Interviewer: A tyrosine on one helix of our target, a four helix bundle protein from Bacteroidota, meets all three binding loops of the starting nanobody.

The target is: MKIEKFEDLEIWKEARELCKFIRSLTRKSDFSKDFKLVGQINGSSGSIMDNIAEGFDRDGNKEFIQFLSIARGSNAETRSQAYRAFDAVYIDQIELDEVLNRTERLRTKIKSLMIYLKNSERKGNKYS

The nanobody starts as: AVQLQASGGGFVQPGGSLRLSCAASGFPVGAANMGWFRQAPGKEREFVSYINILTGSTYYADSVKGRFTISRDNSKNTVYLQMNSLRAEDTATYYCAKSDRFRLGSGVEDWDYWGQGTQVTVSS

Here is the predicted structure of the unmutated complex.
Amino acid sequence: MKIEKFEDLEIWKEARELCKFIRSLTRKSDFSKDFKLVGQINGSSGSIMDNIAEGFDRDGNKEFIQFLSIARGSNAETRSQAYRAFDAVYIDQIELDEVLNRTERLRTKIKSLMIYLKNSERKGNKYS
Amino acid sequence: AVQLQASGGGFVQPGGSLRLSCAASGFPVGAANMGWFRQAPGKEREFVSYINILTGSTYYADSVKGRFTISRDNSKNTVYLQMNSLRAEDTATYYCAKSDRFRLGSGVEDWDYWGQGTQVTVSS
Repeated sequence: MKIEKFEDLEIWKEARELCKFIRSLTRKSDFSKDFKLVGQINGSSGSIMDNIAEGFDRDGNKEFIQFLSIARGSNAETRSQAYRAFDAVYIDQIELDEVLNRTERLRTKIKSLMIYLKNSERKGNKYS
Repeated sequence: AVQLQASGGGFVQPGGSLRLSCAASGFPVGAANMGWFRQAPGKEREFVSYINILTGSTYYADSVKGRFTISRDNSKNTVYLQMNSLRAEDTATYYCAKSDRFRLGSGVEDWDYWGQGTQVTVSS
């Protein structure tokens, strides 16, 4: 039951699925022509994945928490940019709601993991 | 203060079903590893199932795999163990447990907080 790589993390897997969904939205005809918003939302959603991965590989709970905090911010950016895509009529209400649901699940799970990591520091990890 | 309160045990015939509940207070169940262990009279406490917070995956002892399902309801801050196709050898006191450990095995020494047990008795 040992976690050895960031690909095993639930939050990384969910961030990856969010990134795939965002990428599919940015390929829609009208959305794809807004190069700036496409770059912003693919950048912020990708940063969720990348900060989770980097934080895990730094091998310390405090460092992981710091990177998870950054990932949480990037998740909020992605969520905000989805509203901008909706207001521009690039995505419909169903597509917006899907991004909102995925980013809310990630936000909650990232926070839960940060709580867990803080508690794990208090207990020590001699047996890891 | 962390508190875990297991309930839902009882008497059931072989082949029957029970659902155990573990109500938690003092922490969100989604922010910890949560698990079930059991102890039959004269035996050591043994691993049954757990949900890993890092992977989101569920794990089961071989003896219960396919018959038991662990789940959680974060809105009720409760963890469940659905036990189907019960057998006489499932008779035990069942305990829910919490671990904050980053690297977690199935041994009792890896689990930091324990609830009071609930008795499950399977007999004809």

How should I read the comparisons?

Designer: Every structure and binding effect here is computed, not measured. Numbering is sequential along each chain, with no antibody scheme, and that tyrosine is Y116. Each candidate is built on and compared with the incumbent, the best design so far.

Interviewer: What would you anticipate from R103Y in CDR3?

Designer: Essentially no change in predicted binding, so the incumbent stays. The arginine lies against target K2, pairing two positive charges. Tyrosine removes that repulsion but shifts to target G124 and K126, with no apparent net benefit.

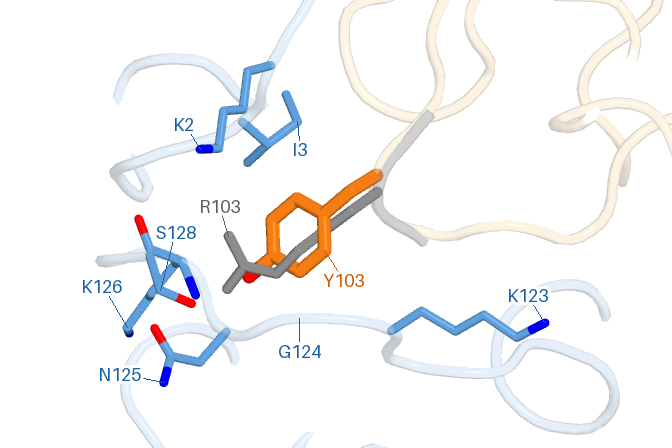
R103Y near target K2, G124 and K126, with the old side chain gray, the new one orange and target residues blue. These views use one predicted model apiece and draw its polar contacts as dashes; only those that persist from model to model count as bonds in the text.

Interviewer: Claim: D100H, in CDR3, makes a better binder. Agree or disagree?

Designer: Disagree; it is predicted to bind worse. The aspartate touches target N119 and has a backbone hydrogen bond to S120. The histidine candidate cannot be placed reliably, leaving the cause unclear.

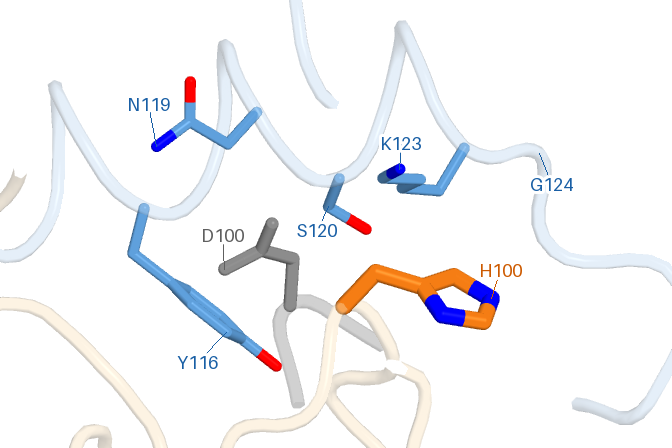
D100H laid onto the earlier design's pose, beside target Y116, N119 and S120.

Interviewer: Should R103E go into affinity maturation?

Designer: Yes; it seems to boost modelled binding, and becomes the incumbent. Glutamate keeps the contact with target K2 while reversing the charge, plausibly turning repulsion into attraction, which neutral tyrosine cannot do.

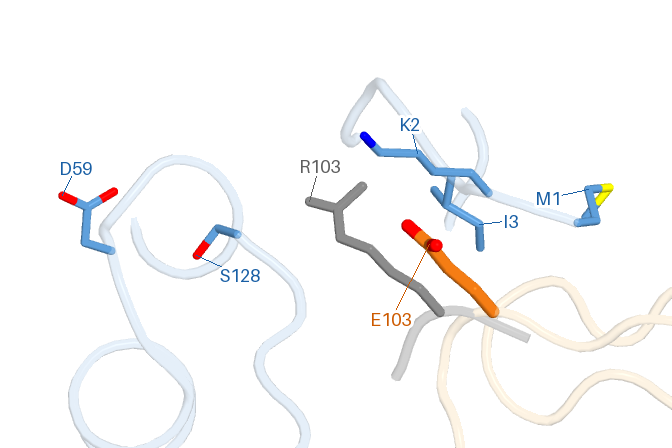
R103E beside target M1, K2 and I3.

Interviewer: What do you expect from N52Y in CDR2?

Designer: A predicted improvement, which carries forward. Asparagine only grazes target M1 and I3. The longer tyrosine rests against M1 and hydrogen-bonds to the backbone of I3, probably anchoring the loop to the target's N-terminus.

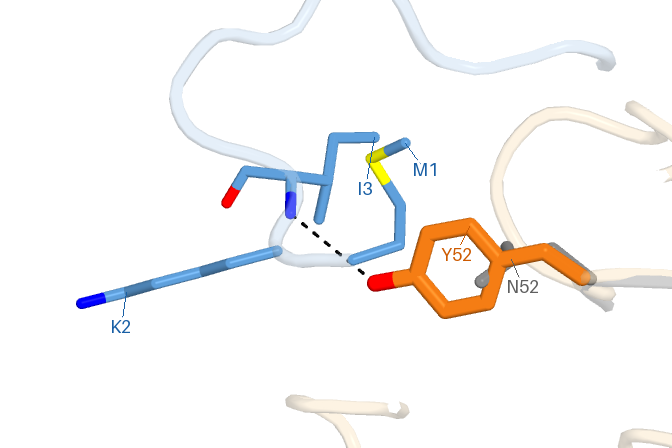
N52Y with target M1, K2 and I3.

Interviewer: Claim: A31I in CDR1, L54W in CDR2, and D112R and Y113E in CDR3 together beat the incumbent. Agree?

Designer: Disagree; computed binding is far worse, and all four are dropped. Beforehand, binder A31 sits against target S112 and I115, and binder L54 against target I3, L9 and Y116. Binder D112 contacts target K123, which binder Y113 just brushes. Crowding or charge repulsion could contribute, but there is no dependable pose, and no single edit can be blamed.

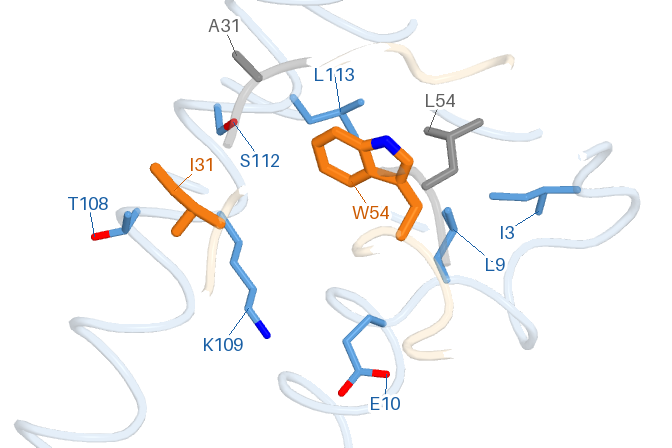
L54W and A31I among target I3, L9, E10 and S112.

Interviewer: Does T55H, in CDR2, belong in the maturation round?

Designer: No; it sharply undermines predicted binding. Threonine contacts target D8. Histidine reaches target I3 too, but neighbouring binder L54 loses its contact with target L9. The bigger side chain may disturb that hydrophobic fit.

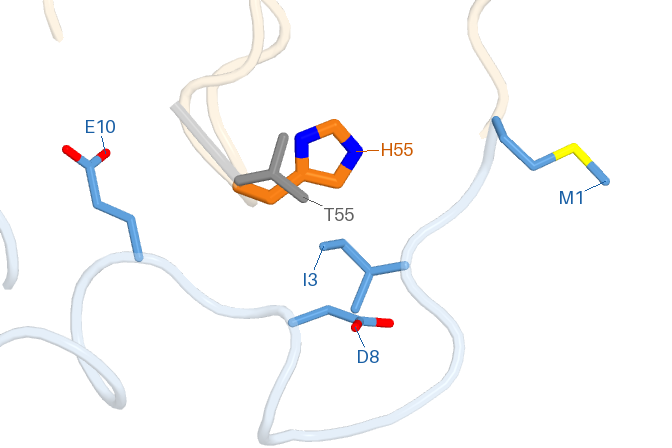
T55H near target I3, D8 and E10.

Interviewer: What outcome would you anticipate for F102G in CDR3?

Designer: About the same computed binding, so phenylalanine stays. Its ring touches target N61, Y116, L117 and S120, whereas glycine offers just a backbone hydrogen bond to Y116. Those ring contacts apparently add little in this incumbent.

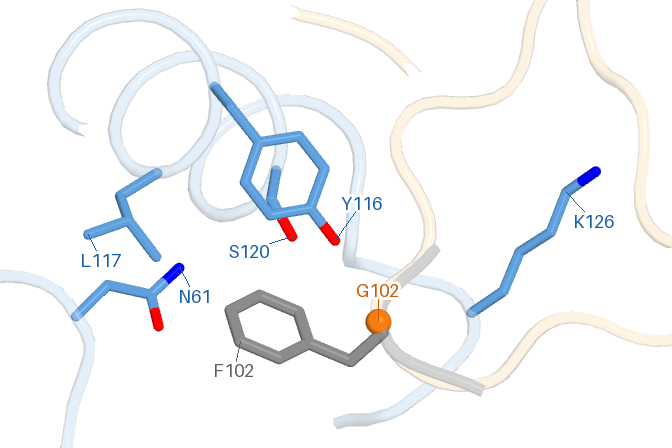
F102G with target N61, Y116, L117 and S120.

Interviewer: Claim: Y59H, in CDR2, improves on the incumbent. Agree or disagree?

Designer: Agree; it is predicted to bind better and is kept. Both rings lie against target M1, so the contacts don't explain the gain.

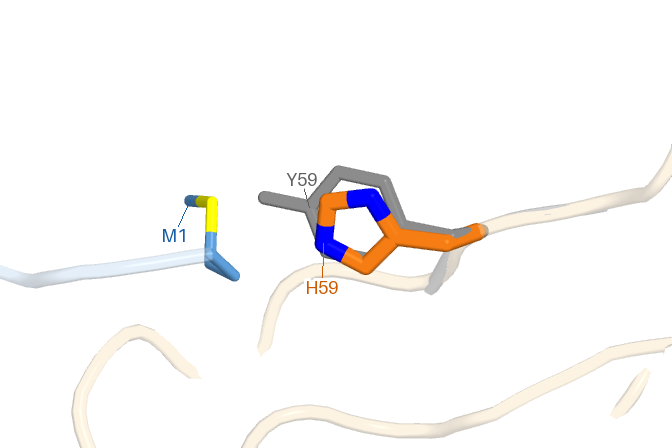
Y59H beside target M1.

Interviewer: Should D100L go forward?

Designer: Yes; modelled binding improves, giving a new incumbent. Leucine still touches target N119 and S120, adds packing against Y116, and has its backbone hydrogen bond with Y116 instead of S120. Covering the aromatic ring with a nonpolar side chain may outweigh the accompanying loss of a salt bridge between binder E103 and target K2.

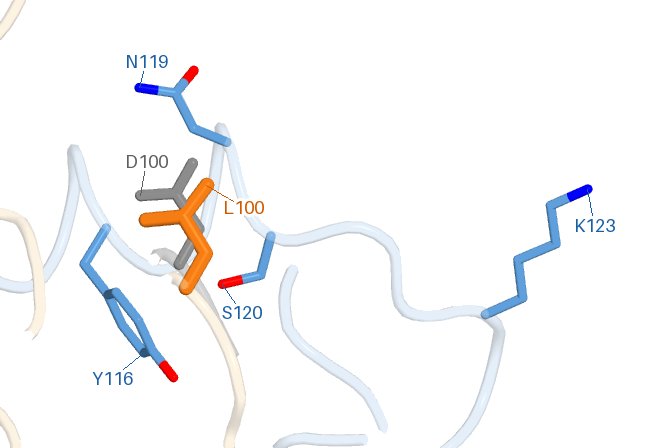
D100L against target Y116, N119 and S120.

Interviewer: What would you expect from G30M in CDR1 together with I53V, L54F and G56Y in CDR2?

Designer: An improvement in predicted binding, and all four carry forward. Where the glycines hardly reach the target, binder M30 now meets target K109, and binder Y56 meets target E10 and K109. Valine keeps isoleucine's contact with target Y116. Phenylalanine retains leucine's contacts with target I3, L9 and Y116 and its backbone hydrogen bond with E10, while adding L113. Broader packing probably helps, though no edit can take individual credit.

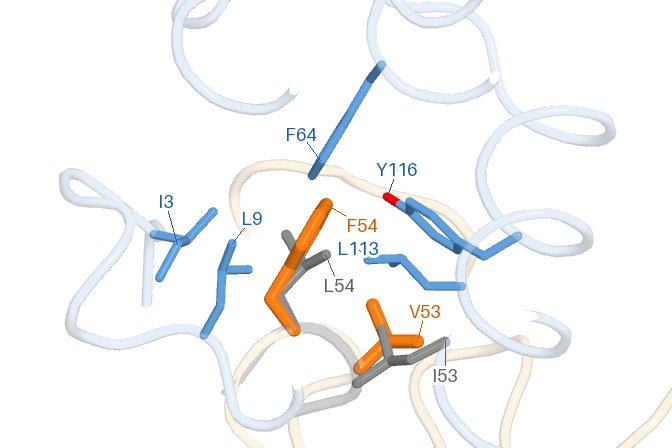
L54F and I53V among target I3, L9, F64, L113 and Y116.

Interviewer: Claim: the F102L candidate is a better binder. Do you agree?

Designer: I disagree; it is computed to bind worse and is set aside. In this incumbent the phenylalanine lies against target K2, I3 and R122, while leucine touches Y127 instead. The ring has different partners than when glycine is tolerated, so it may matter more now.

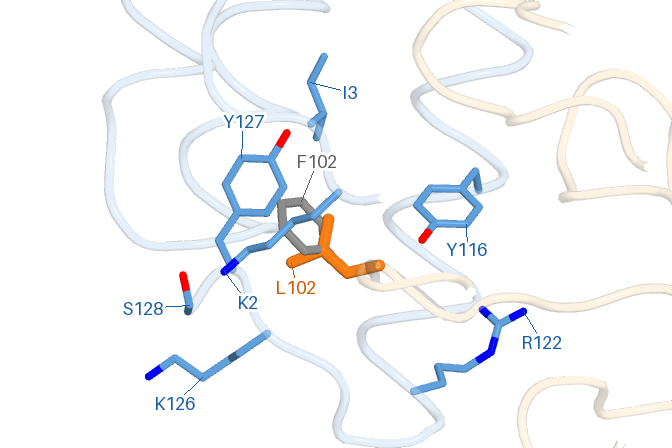
F102L near target K2, I3, R122 and Y127.

Interviewer: Should Y52F join the maturation round?

Designer: No; predicted binding falls steeply. Phenylalanine still touches target M1 and K2, but without the hydroxyl it loses the hydrogen bond to the I3 backbone, along with the packing there. Binder F102 also leaves target K2 and I3 for Y116 and S120, and binder M30 picks up target T108. The hydroxyl seems to organise this part of the interface.

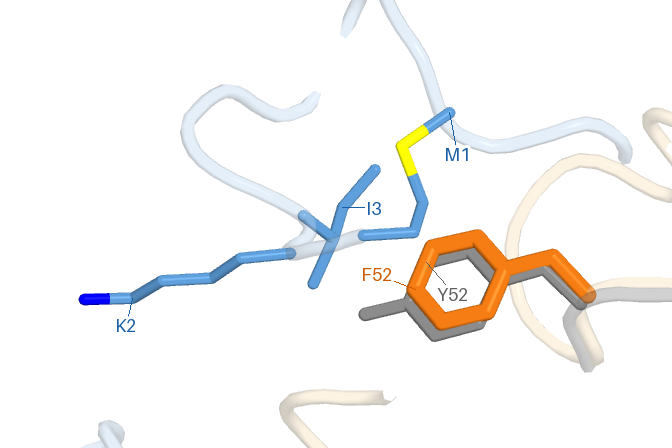
Y52F beside target M1, K2 and I3.

Interviewer: What do you anticipate from T55M?

Designer: A large predicted decline, so threonine stays against target D8. The methionine candidate has no trustworthy pose. Since histidine also fares badly here, I infer that room is limited.

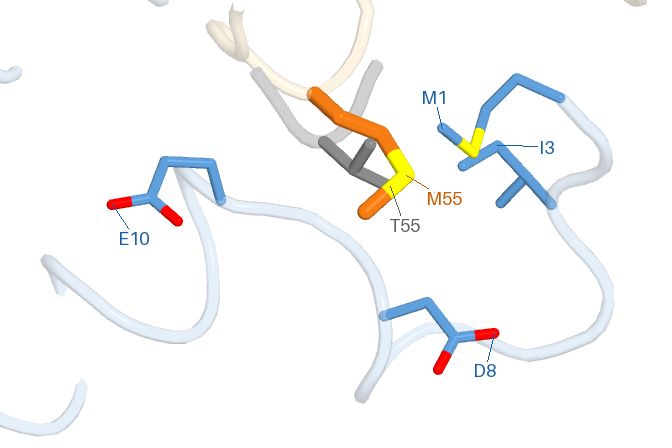
T55M with target I3, D8 and E10.

Interviewer: Claim: L100D outperforms the incumbent. Agree or disagree?

Designer: Disagree; modelled binding is far worse, and leucine remains. Aspartate keeps the backbone hydrogen bond to target Y116 but gives up packing against Y116, N119 and S120. That suggests the leucine side chain supplies the advantage.

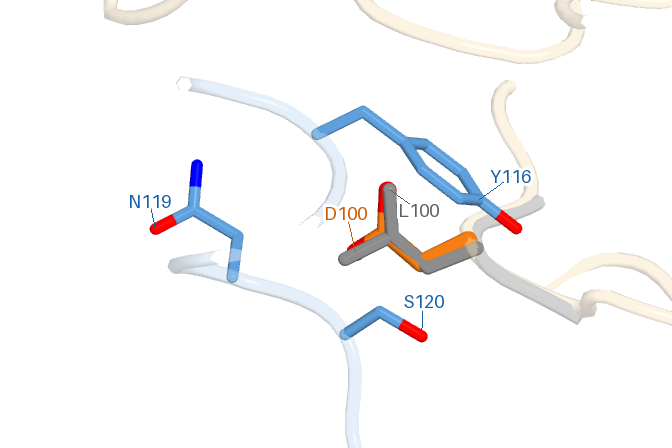
L100D near target Y116, N119 and S120.

Interviewer: Should Y52R be taken forward?

Designer: No; it is expected to weaken binding greatly. Tyrosine spans target M1, K2 and I3 and bonds to the I3 backbone, while the arginine candidate's placement is uncertain. Losing the ring and putting a positive charge near K2 are both possible causes.

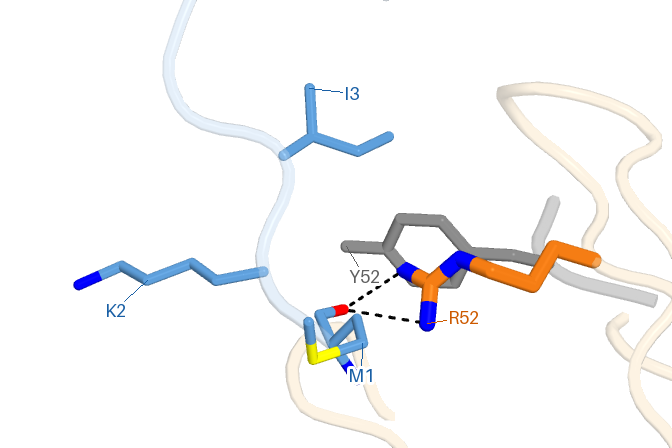
Y52R with target M1, K2 and I3.

Interviewer: Which design comes out best overall?

Designer: The one carrying G30M, N52Y, I53V, L54F, G56Y, Y59H, D100L and R103E. It is predicted to bind far better than the start, with a confidently modelled interface.

Its sequence is: AVQLQASGGGFVQPGGSLRLSCAASGFPVMAANMGWFRQAPGKEREFVSYIYVFTYSTHYADSVKGRFTISRDNSKNTVYLQMNSLRAEDTATYYCAKSLRFELGSGVEDWDYWGQGTQVTVSS

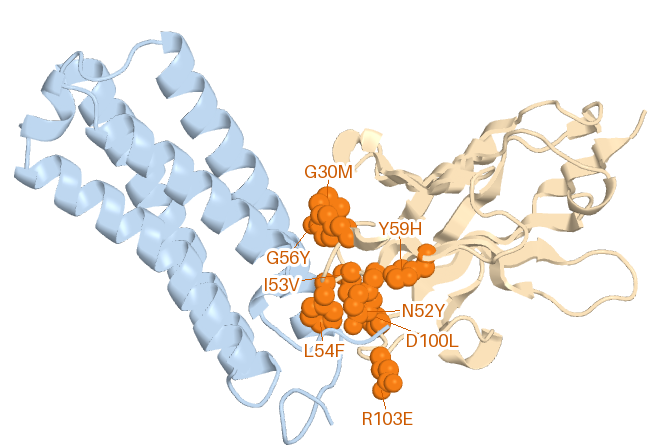
The final complex, with the target pale blue, the binder pale orange and side chains that differ from the start as orange spheres.

Interviewer: What does this target want from a binder?

Designer: The predictions favor holding both its N-terminus and the helix face around Y116. At the N-terminus, they favor tyrosine at binder position 52, with a hydroxyl for the target's I3 backbone, supported by glutamate at 103 near target K2, histidine at 59 and, in the final setting, phenylalanine at 102. Against target Y116, they favor nonpolar leucine at binder position 100. Binder M30, V53, F54 and Y56 are favored as a group, with F54 covering the target's hydrophobic patch of I3, L9, L113 and Y116.

On the binder, the predictions argue against losing the hydroxyl at 52, replacing the small threonine at 55 with something bulkier, putting aspartate or histidine at 100, or leaving a positive charge at 103.